The target is a 2Fe-2S ferredoxin from Cytophagales.

Target sequence: MPKITIKNLNNQEVDLYDPNKSVLQHLGEAYIDWMQACGGKGRCTTCAMVVHNGTQYLNVLTAAEEKFKNLGRLNSNQRLACQCVASGDIVISTPEKYQLPHVNYSDN

Starting nanobody, numbered sequentially: QVQLQESGGGLVQSGGSLRLSCAASRNISDYVWIGWYRQAPGNQRELVASILSSGRIFYVDSVKGRFTISRDIAENTVYLQMNSLNPEDTAVYYCKGLLLLDDDVEKYWGKGTQVTVSS

Predicted starting complex, target first:
């Protein structure tokens, strides 16, 4: 079973059990707090994730992601978790800008 | 100009209560989260309590059961009710918020309000 490893949450792992659900949906169902100010609808960048490994397992950039990339709002190493489905193991982290105040992020 | 402004600080005896207010110039529903932080002399600012736009509330262990965060959307204000105060609660208290502007976020700090708890 593919998994998400969240580097800056002490390498916490989340199972990717449904290939039709987004990365954000998998995070939410595993009770991982992840920012999503627009409700995961691709209208903002707050669900962004840094992808350290496994980019080849993600779908191509969506139109929403292309828009934000062209605006300089989405870095080359970032994807929107609400726009991504993963078919293999990925290693991600929460960008500092979108970290939540009550969550204790790790340095690893 | 001023996005968040605290009020309600002061001097209080141990065991007493204070209520802090954080008035926002923008609709508080536009904040992804608003939180209270405090800084005692010589220390770093530390989170005390936070409230997310969803209404989820978080407290640090040292204030659970004594402090209550709440918001009033009509008054555009977030409150921190502080009960059973002790001298270790003495600090400057800051309101911090993460405001959603269009499709990105910006962090804002208030100026701070002093809380002093005498023994």

All structures and binding outcomes here are computed predictions, with no measurements behind them.

The first round makes p.Asp103Lys/p.Asp104Tyr in the nanobody's CDR3. Asp103 touches target Cys44 and Phe68, hydrogen-bonds to the Thr45 backbone and forms a salt bridge with Arg73. Asp104 pairs with target Arg73 and Lys97 and hydrogen-bonds to Tyr98. Predicted affinity falls, and the starting design remains the reference, the best so far on which each round builds. Both new residues only graze target Arg73. Removing acids from a basic patch is probably costly, though neither substitution can be singled out.

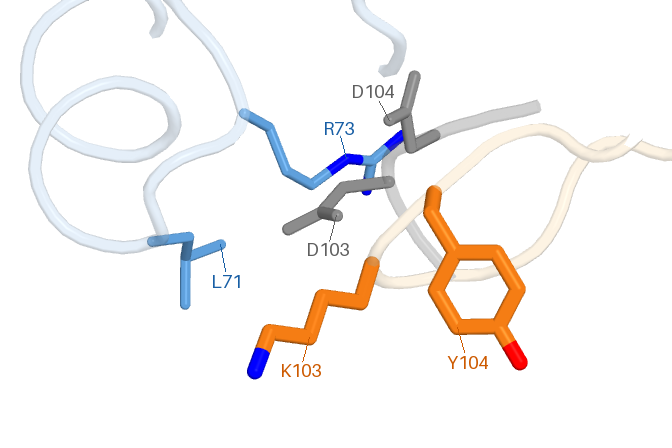
The p.Asp103Lys/p.Asp104Tyr site by target Leu71 and Arg73, with the old binder overlaid on the new pose, old side chains gray, new ones orange and target residues blue. Each close-up shows one of several predicted models, with close polar atoms joined by dashes; some don't hold up in repeat predictions, and the text doesn't count them.

In CDR1, p.Val32Ser replaces a valine resting against target Met35. The substitution is predicted to be damaging and is dropped. Serine still reaches Met35, but both CDR3 salt bridges to target Arg73 disappear. A hydroxyl is probably a poorer partner for methionine than a hydrocarbon branch.

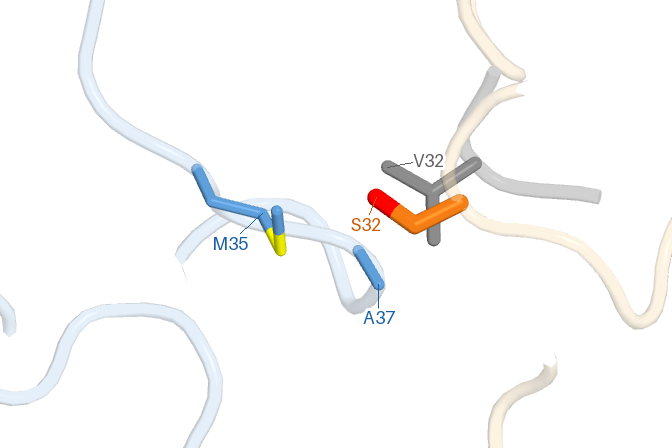
The p.Val32Ser site near target Met35 and Ala37.

Next comes p.Arg56Tyr/p.Leu100Ile. Arg56 in CDR2 forms a salt bridge with target Asp33, while Leu100 in CDR3 contacts target Ala37. Predicted affinity falls steeply, so the reference stands. The pose shifts: Tyr56 meets target His102, Ile100 meets target Thr46, and binder Asp103 leaves target Cys44 and Phe68. The lost charge pair, the altered branching or both could be responsible.

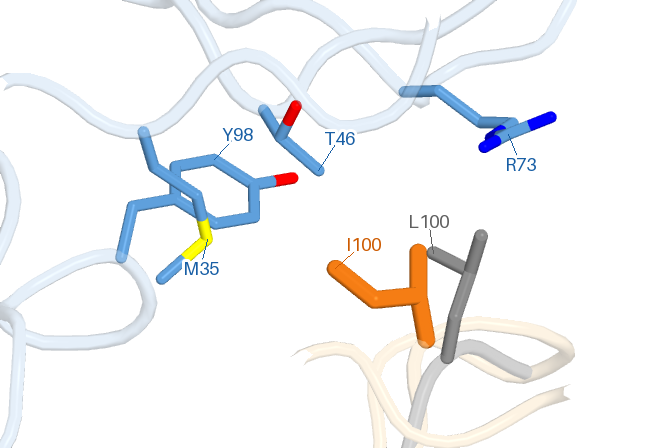
The p.Leu100Ile site, old binder overlaid on the new pose, with target Met35, Thr46, Arg73 and Tyr98.

The CDR3 valine changed by p.Val105Lys lies against target Lys97 and Tyr98. This is predicted to be severely damaging and is discarded. Lysine finds no stable partner, and the nanobody moves. A long positive side chain plausibly suits neither this nonpolar contact nor the neighbouring target lysine.

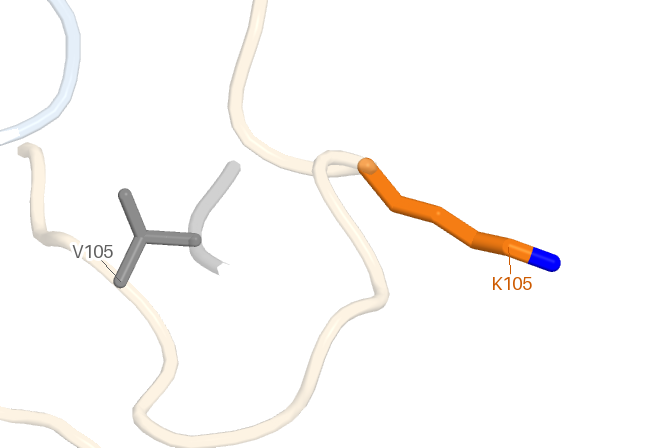
The p.Val105Lys site, old binder overlaid on the new pose, with no target residue close enough to draw.

With p.Asp103Leu, a hydrophobic residue replaces the aspartate amid target Cys44, Thr45, Phe68 and Arg73. Predicted affinity falls and the reference is kept. Leucine touches only Arg73, and the loop's backbone bond to Thr45 is gone. Its bulky, forked tip may not fit here.

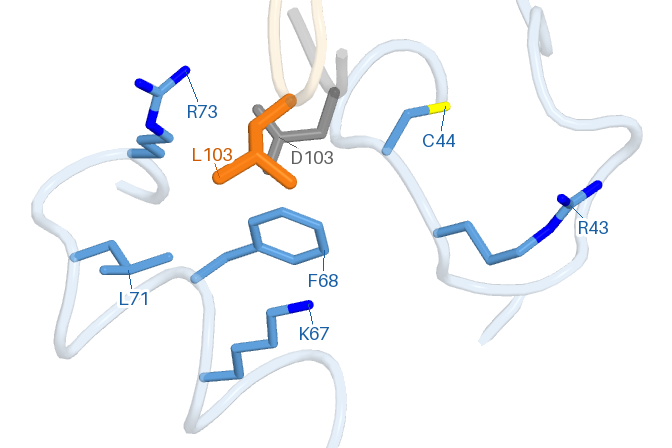
The p.Asp103Leu site among target Arg43, Cys44, Lys67, Phe68, Leu71 and Arg73.

In CDR2, p.Leu52Tyr enlarges a residue touching target His102. It is predicted to be tolerated, without a gain to justify keeping it. Tyrosine adds contact with target Pro101 and a hydrogen bond to His102, while binder Leu47 loses that histidine. The changes may cancel out.

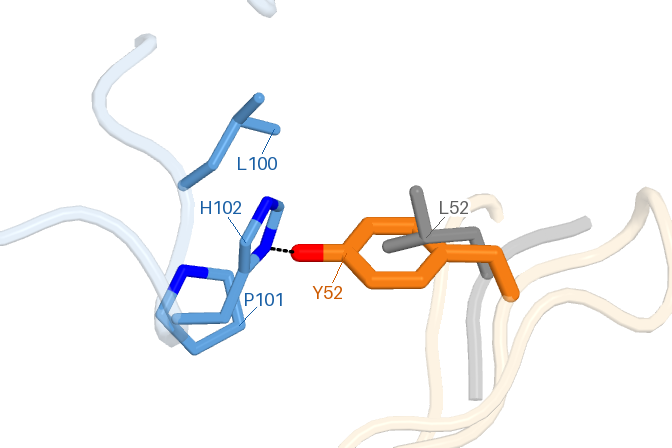
The p.Leu52Tyr site beside target Leu100, Pro101 and His102.

The substitution p.Asp104Trp removes the carboxylate linking target Arg73, Lys97 and Tyr98. It is predicted to be damaging and is not retained. Tryptophan merely leans on Arg73, and binder Asp103 loses target Cys44. Aromatic surface apparently cannot replace the charge pairing.

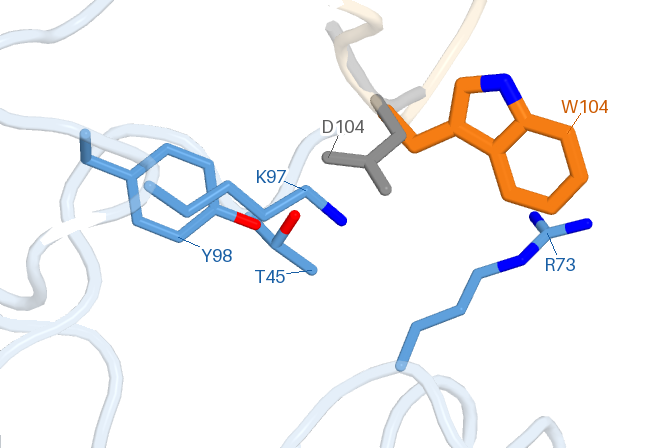
The p.Asp104Trp site with target Thr45, Arg73, Lys97 and Tyr98.

Back in CDR2, p.Ser50Arg alters a serine that just brushes target Pro101 and His102. Predicted affinity falls sharply, leaving the reference unchanged. No reliable binding arrangement emerges, so new contacts cannot be assigned. Arginine may simply be too large for the space.

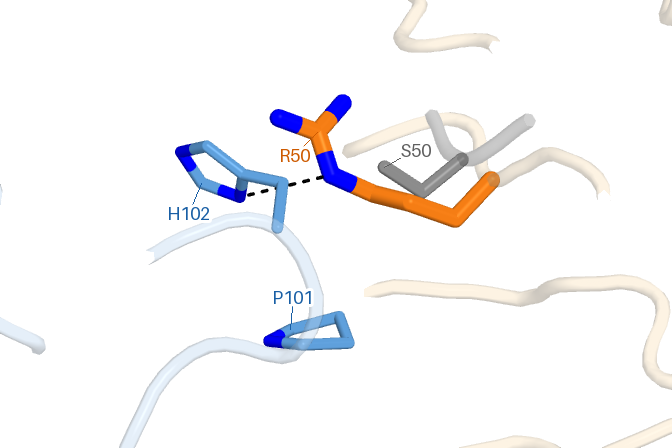
The p.Ser50Arg site near target Pro101 and His102.

The next round makes p.Asp103Thr, at the aspartate that touches target Phe68 and pairs with Arg73. This is predicted to be advantageous and becomes the reference. Threonine keeps the Phe68 contact and the backbone bond to target Thr45, and hydrogen-bonds to Arg73 in place of the salt bridge. Binder Asp104 now also rests against target Tyr98, and binder Val105 against target Thr46. A compact side chain seems to matter more here than charge.

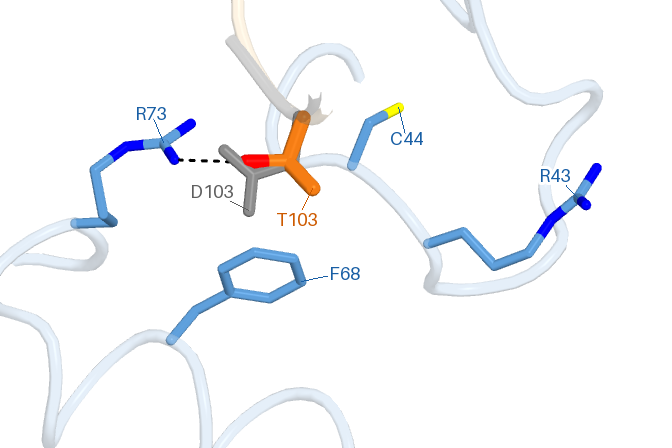
The p.Asp103Thr site with target Arg43, Cys44, Phe68 and Arg73.

On this background, p.Asp104Gln puts a neutral amide in place of the acid engaging target Arg73, Lys97 and Tyr98. Predicted affinity falls, and aspartate stays. Glutamine retains only a touch on Arg73, and binder Thr103 loses its backbone bond to target Thr45. Polarity alone appears insufficient.

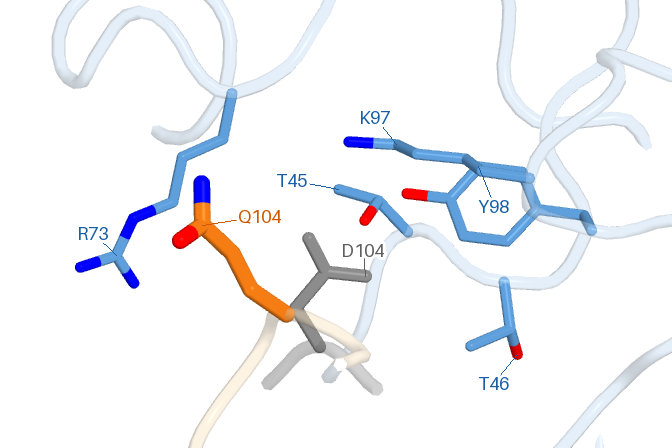
The p.Asp104Gln site with target Thr45, Thr46, Arg73, Lys97 and Tyr98.

Earlier in CDR3, p.Leu98Val shortens a residue in contact with target Met35. Predicted affinity rises, and this design becomes the reference. Valine has no lasting target contact, although binder Ser50 settles against target Pro101. The contacts do not readily explain the gain.

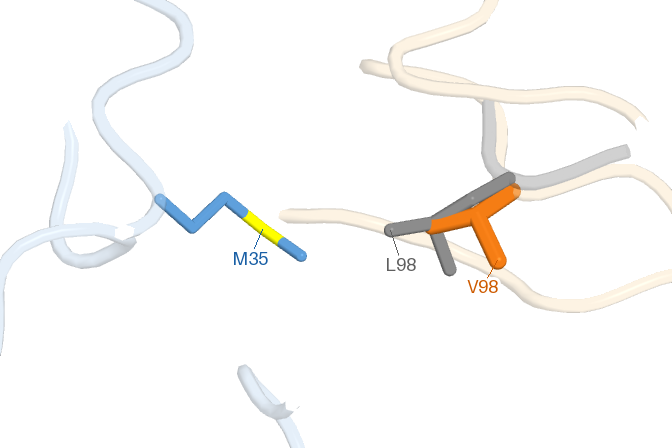
The p.Leu98Val site near target Met35.

Another round, p.Asp104Leu, exchanges the partner of target Arg73, Lys97 and Tyr98 for a hydrocarbon of similar shape. It is predicted to be very damaging and is set aside. Only contact with Arg73 survives, and binder Thr103 again loses its backbone bond to target Thr45. The carboxylate probably helps seat the whole loop.

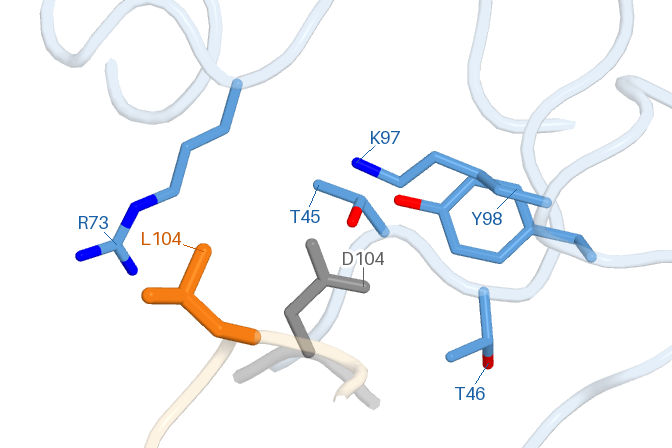
The p.Asp104Leu site with target Thr45, Thr46, Arg73, Lys97 and Tyr98.

With p.Val98Asn, an amide replaces a valine that has no regular target partner. Predicted affinity falls heavily, so the reference holds. Asparagine hydrogen-bonds to the backbone of target Lys97, but the pose shifts and binder Thr103 leaves target Thr45 and Phe68. In this background, the new bond seems to come at the expense of more valuable contacts.

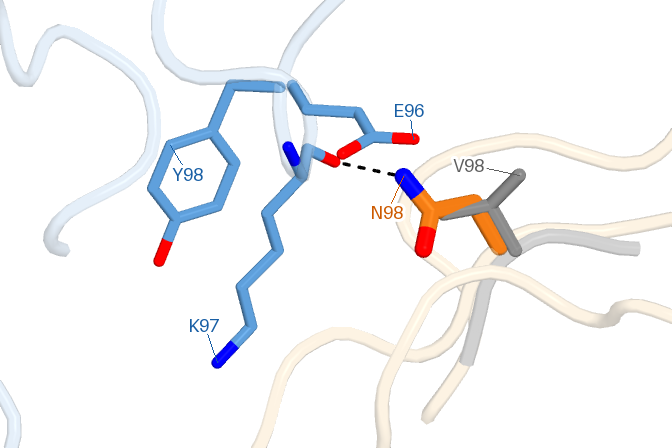
The p.Val98Asn site, old binder overlaid on the new pose, with target Glu96, Lys97 and Tyr98.

In CDR1, p.Val32Gly removes the side chain lying against target Met35. The change is predicted to be damaging and is not carried forward. Glycine scarcely reaches Met35, and the binder's hold on target Ala37 and Thr45 slips. As with serine, the loss of valine's nonpolar bulk is the likely cause.

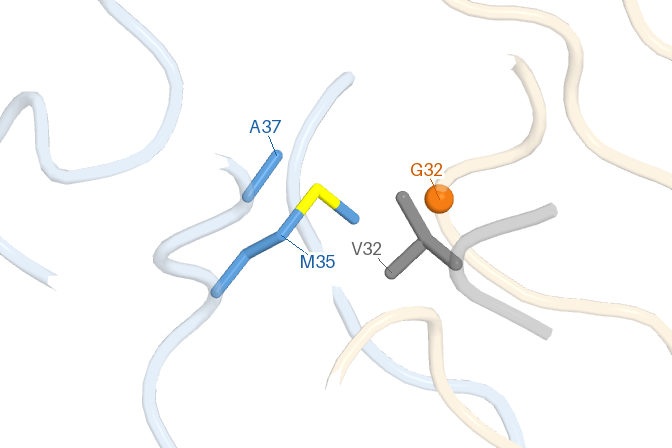
The p.Val32Gly site near target Met35 and Ala37.

The pair p.Val98Asn/p.Lys107Ser changes two CDR3 residues: Val98, without a steady partner, and Lys107, which lies against target Lys97. Together they are predicted to be advantageous and form the new reference. Asn98 now only skims target Met35, and Ser107 makes no stable contact. Binder Glu106 gains a salt bridge to target Lys97, while binder Val105 reaches target Met35 and Thr46. Since Asn98 alone fared badly, removing the repulsion between lysines may be decisive, but Ser107 is untested alone and the benefit could require both.

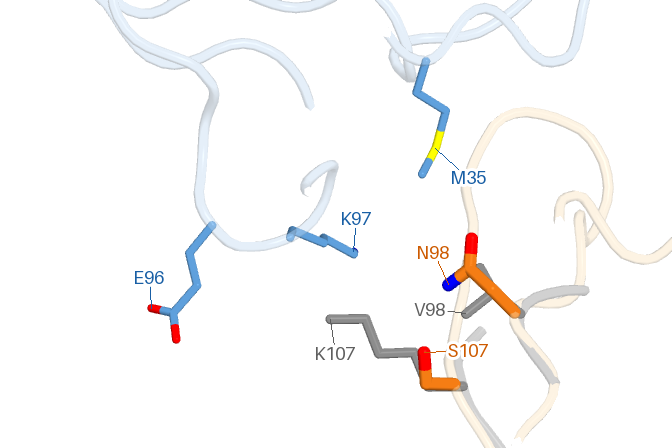
The p.Val98Asn/p.Lys107Ser sites with target Met35, Glu96 and Lys97.

Then p.Thr103Val removes the hydroxyl from a residue that touches target Cys44 and Phe68 and hydrogen-bonds to Thr45 and Arg73. Predicted affinity is essentially unchanged, and threonine stays. Valine preserves the Thr45 backbone bonds and the Phe68 contact, although binder Asp104 loses its bridge to Arg73. The small, beta-branched shape that valine shares with threonine, and leucine lacks, appears to be what counts.

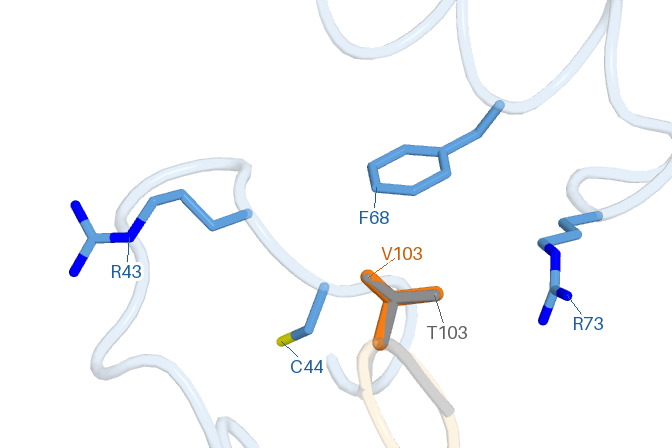
The p.Thr103Val site with target Arg43, Cys44, Phe68 and Arg73.

Nearby, p.Glu106Asp shortens the acid paired with target Lys97. It is predicted to be tolerated, and the reference is unchanged. Aspartate makes no persistent contact, suggesting that this salt bridge contributes little by itself.

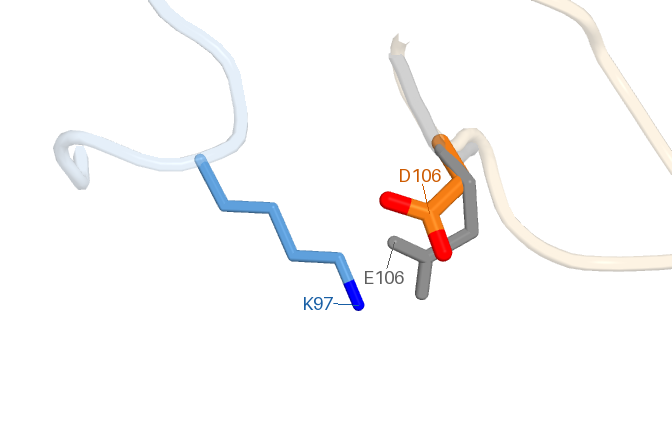
The p.Glu106Asp site near target Lys97.

In p.Asp104Glu/p.Glu106Gln, both acids paired with target Lys97 change; Asp104 also engages target Arg73 and Tyr98. Predicted affinity falls markedly, and neither substitution is kept. Glu104 maintains its salt bridges but loses Tyr98, Gln106 has no stable partner, and binder Thr103 loses its backbone bond to target Thr45. The longer acid may displace the loop, though losing the charge at 106 could also contribute.

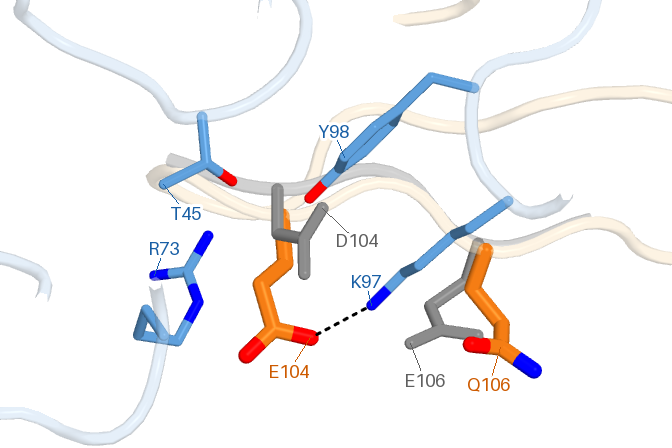
The p.Asp104Glu/p.Glu106Gln sites with target Thr45, Arg73, Lys97 and Tyr98.

The best design overall carries p.Leu98Asn/p.Asp103Thr/p.Lys107Ser relative to the start. It has a confidently modelled interface and is predicted to bind far better than the starting nanobody.

Final sequence: QVQLQESGGGLVQSGGSLRLSCAASRNISDYVWIGWYRQAPGNQRELVASILSSGRIFYVDSVKGRFTISRDIAENTVYLQMNSLNPEDTAVYYCKGNLLLDTDVESYWGKGTQVTVSS

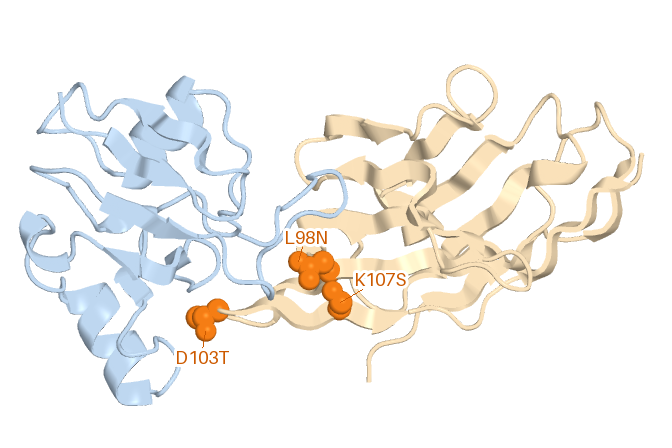
The whole final complex, with the target pale blue, the binder pale orange and side chains differing from the start as orange spheres.

Against this ferredoxin, the predictions favor a CDR3 held closely against the target's loops. Binder position 103 suits a small, beta-branched residue, threonine or valine, that meets target Phe68 and lets the backbone bond to target Thr45. Position 104 prefers aspartate, whose short acidic side chain engages target Arg73, Lys97 and Tyr98. Valines at binder positions 32 and 105 supply nonpolar contact around target Met35.

Elsewhere, the favored design keeps binder Arg56 opposite target Asp33, binder Leu100 against target Ala37, and hydrophobic or aromatic residues around target Pro101 and His102, where binder position 52 accepts leucine or tyrosine. Either acid serves at binder position 106, while Asn98 is favored only alongside Ser107. The predictions argue against lysine near target Lys97, arginine at binder position 50, neutral replacements for binder Asp104, and new contacts that draw CDR3 away from target Thr45 and Phe68.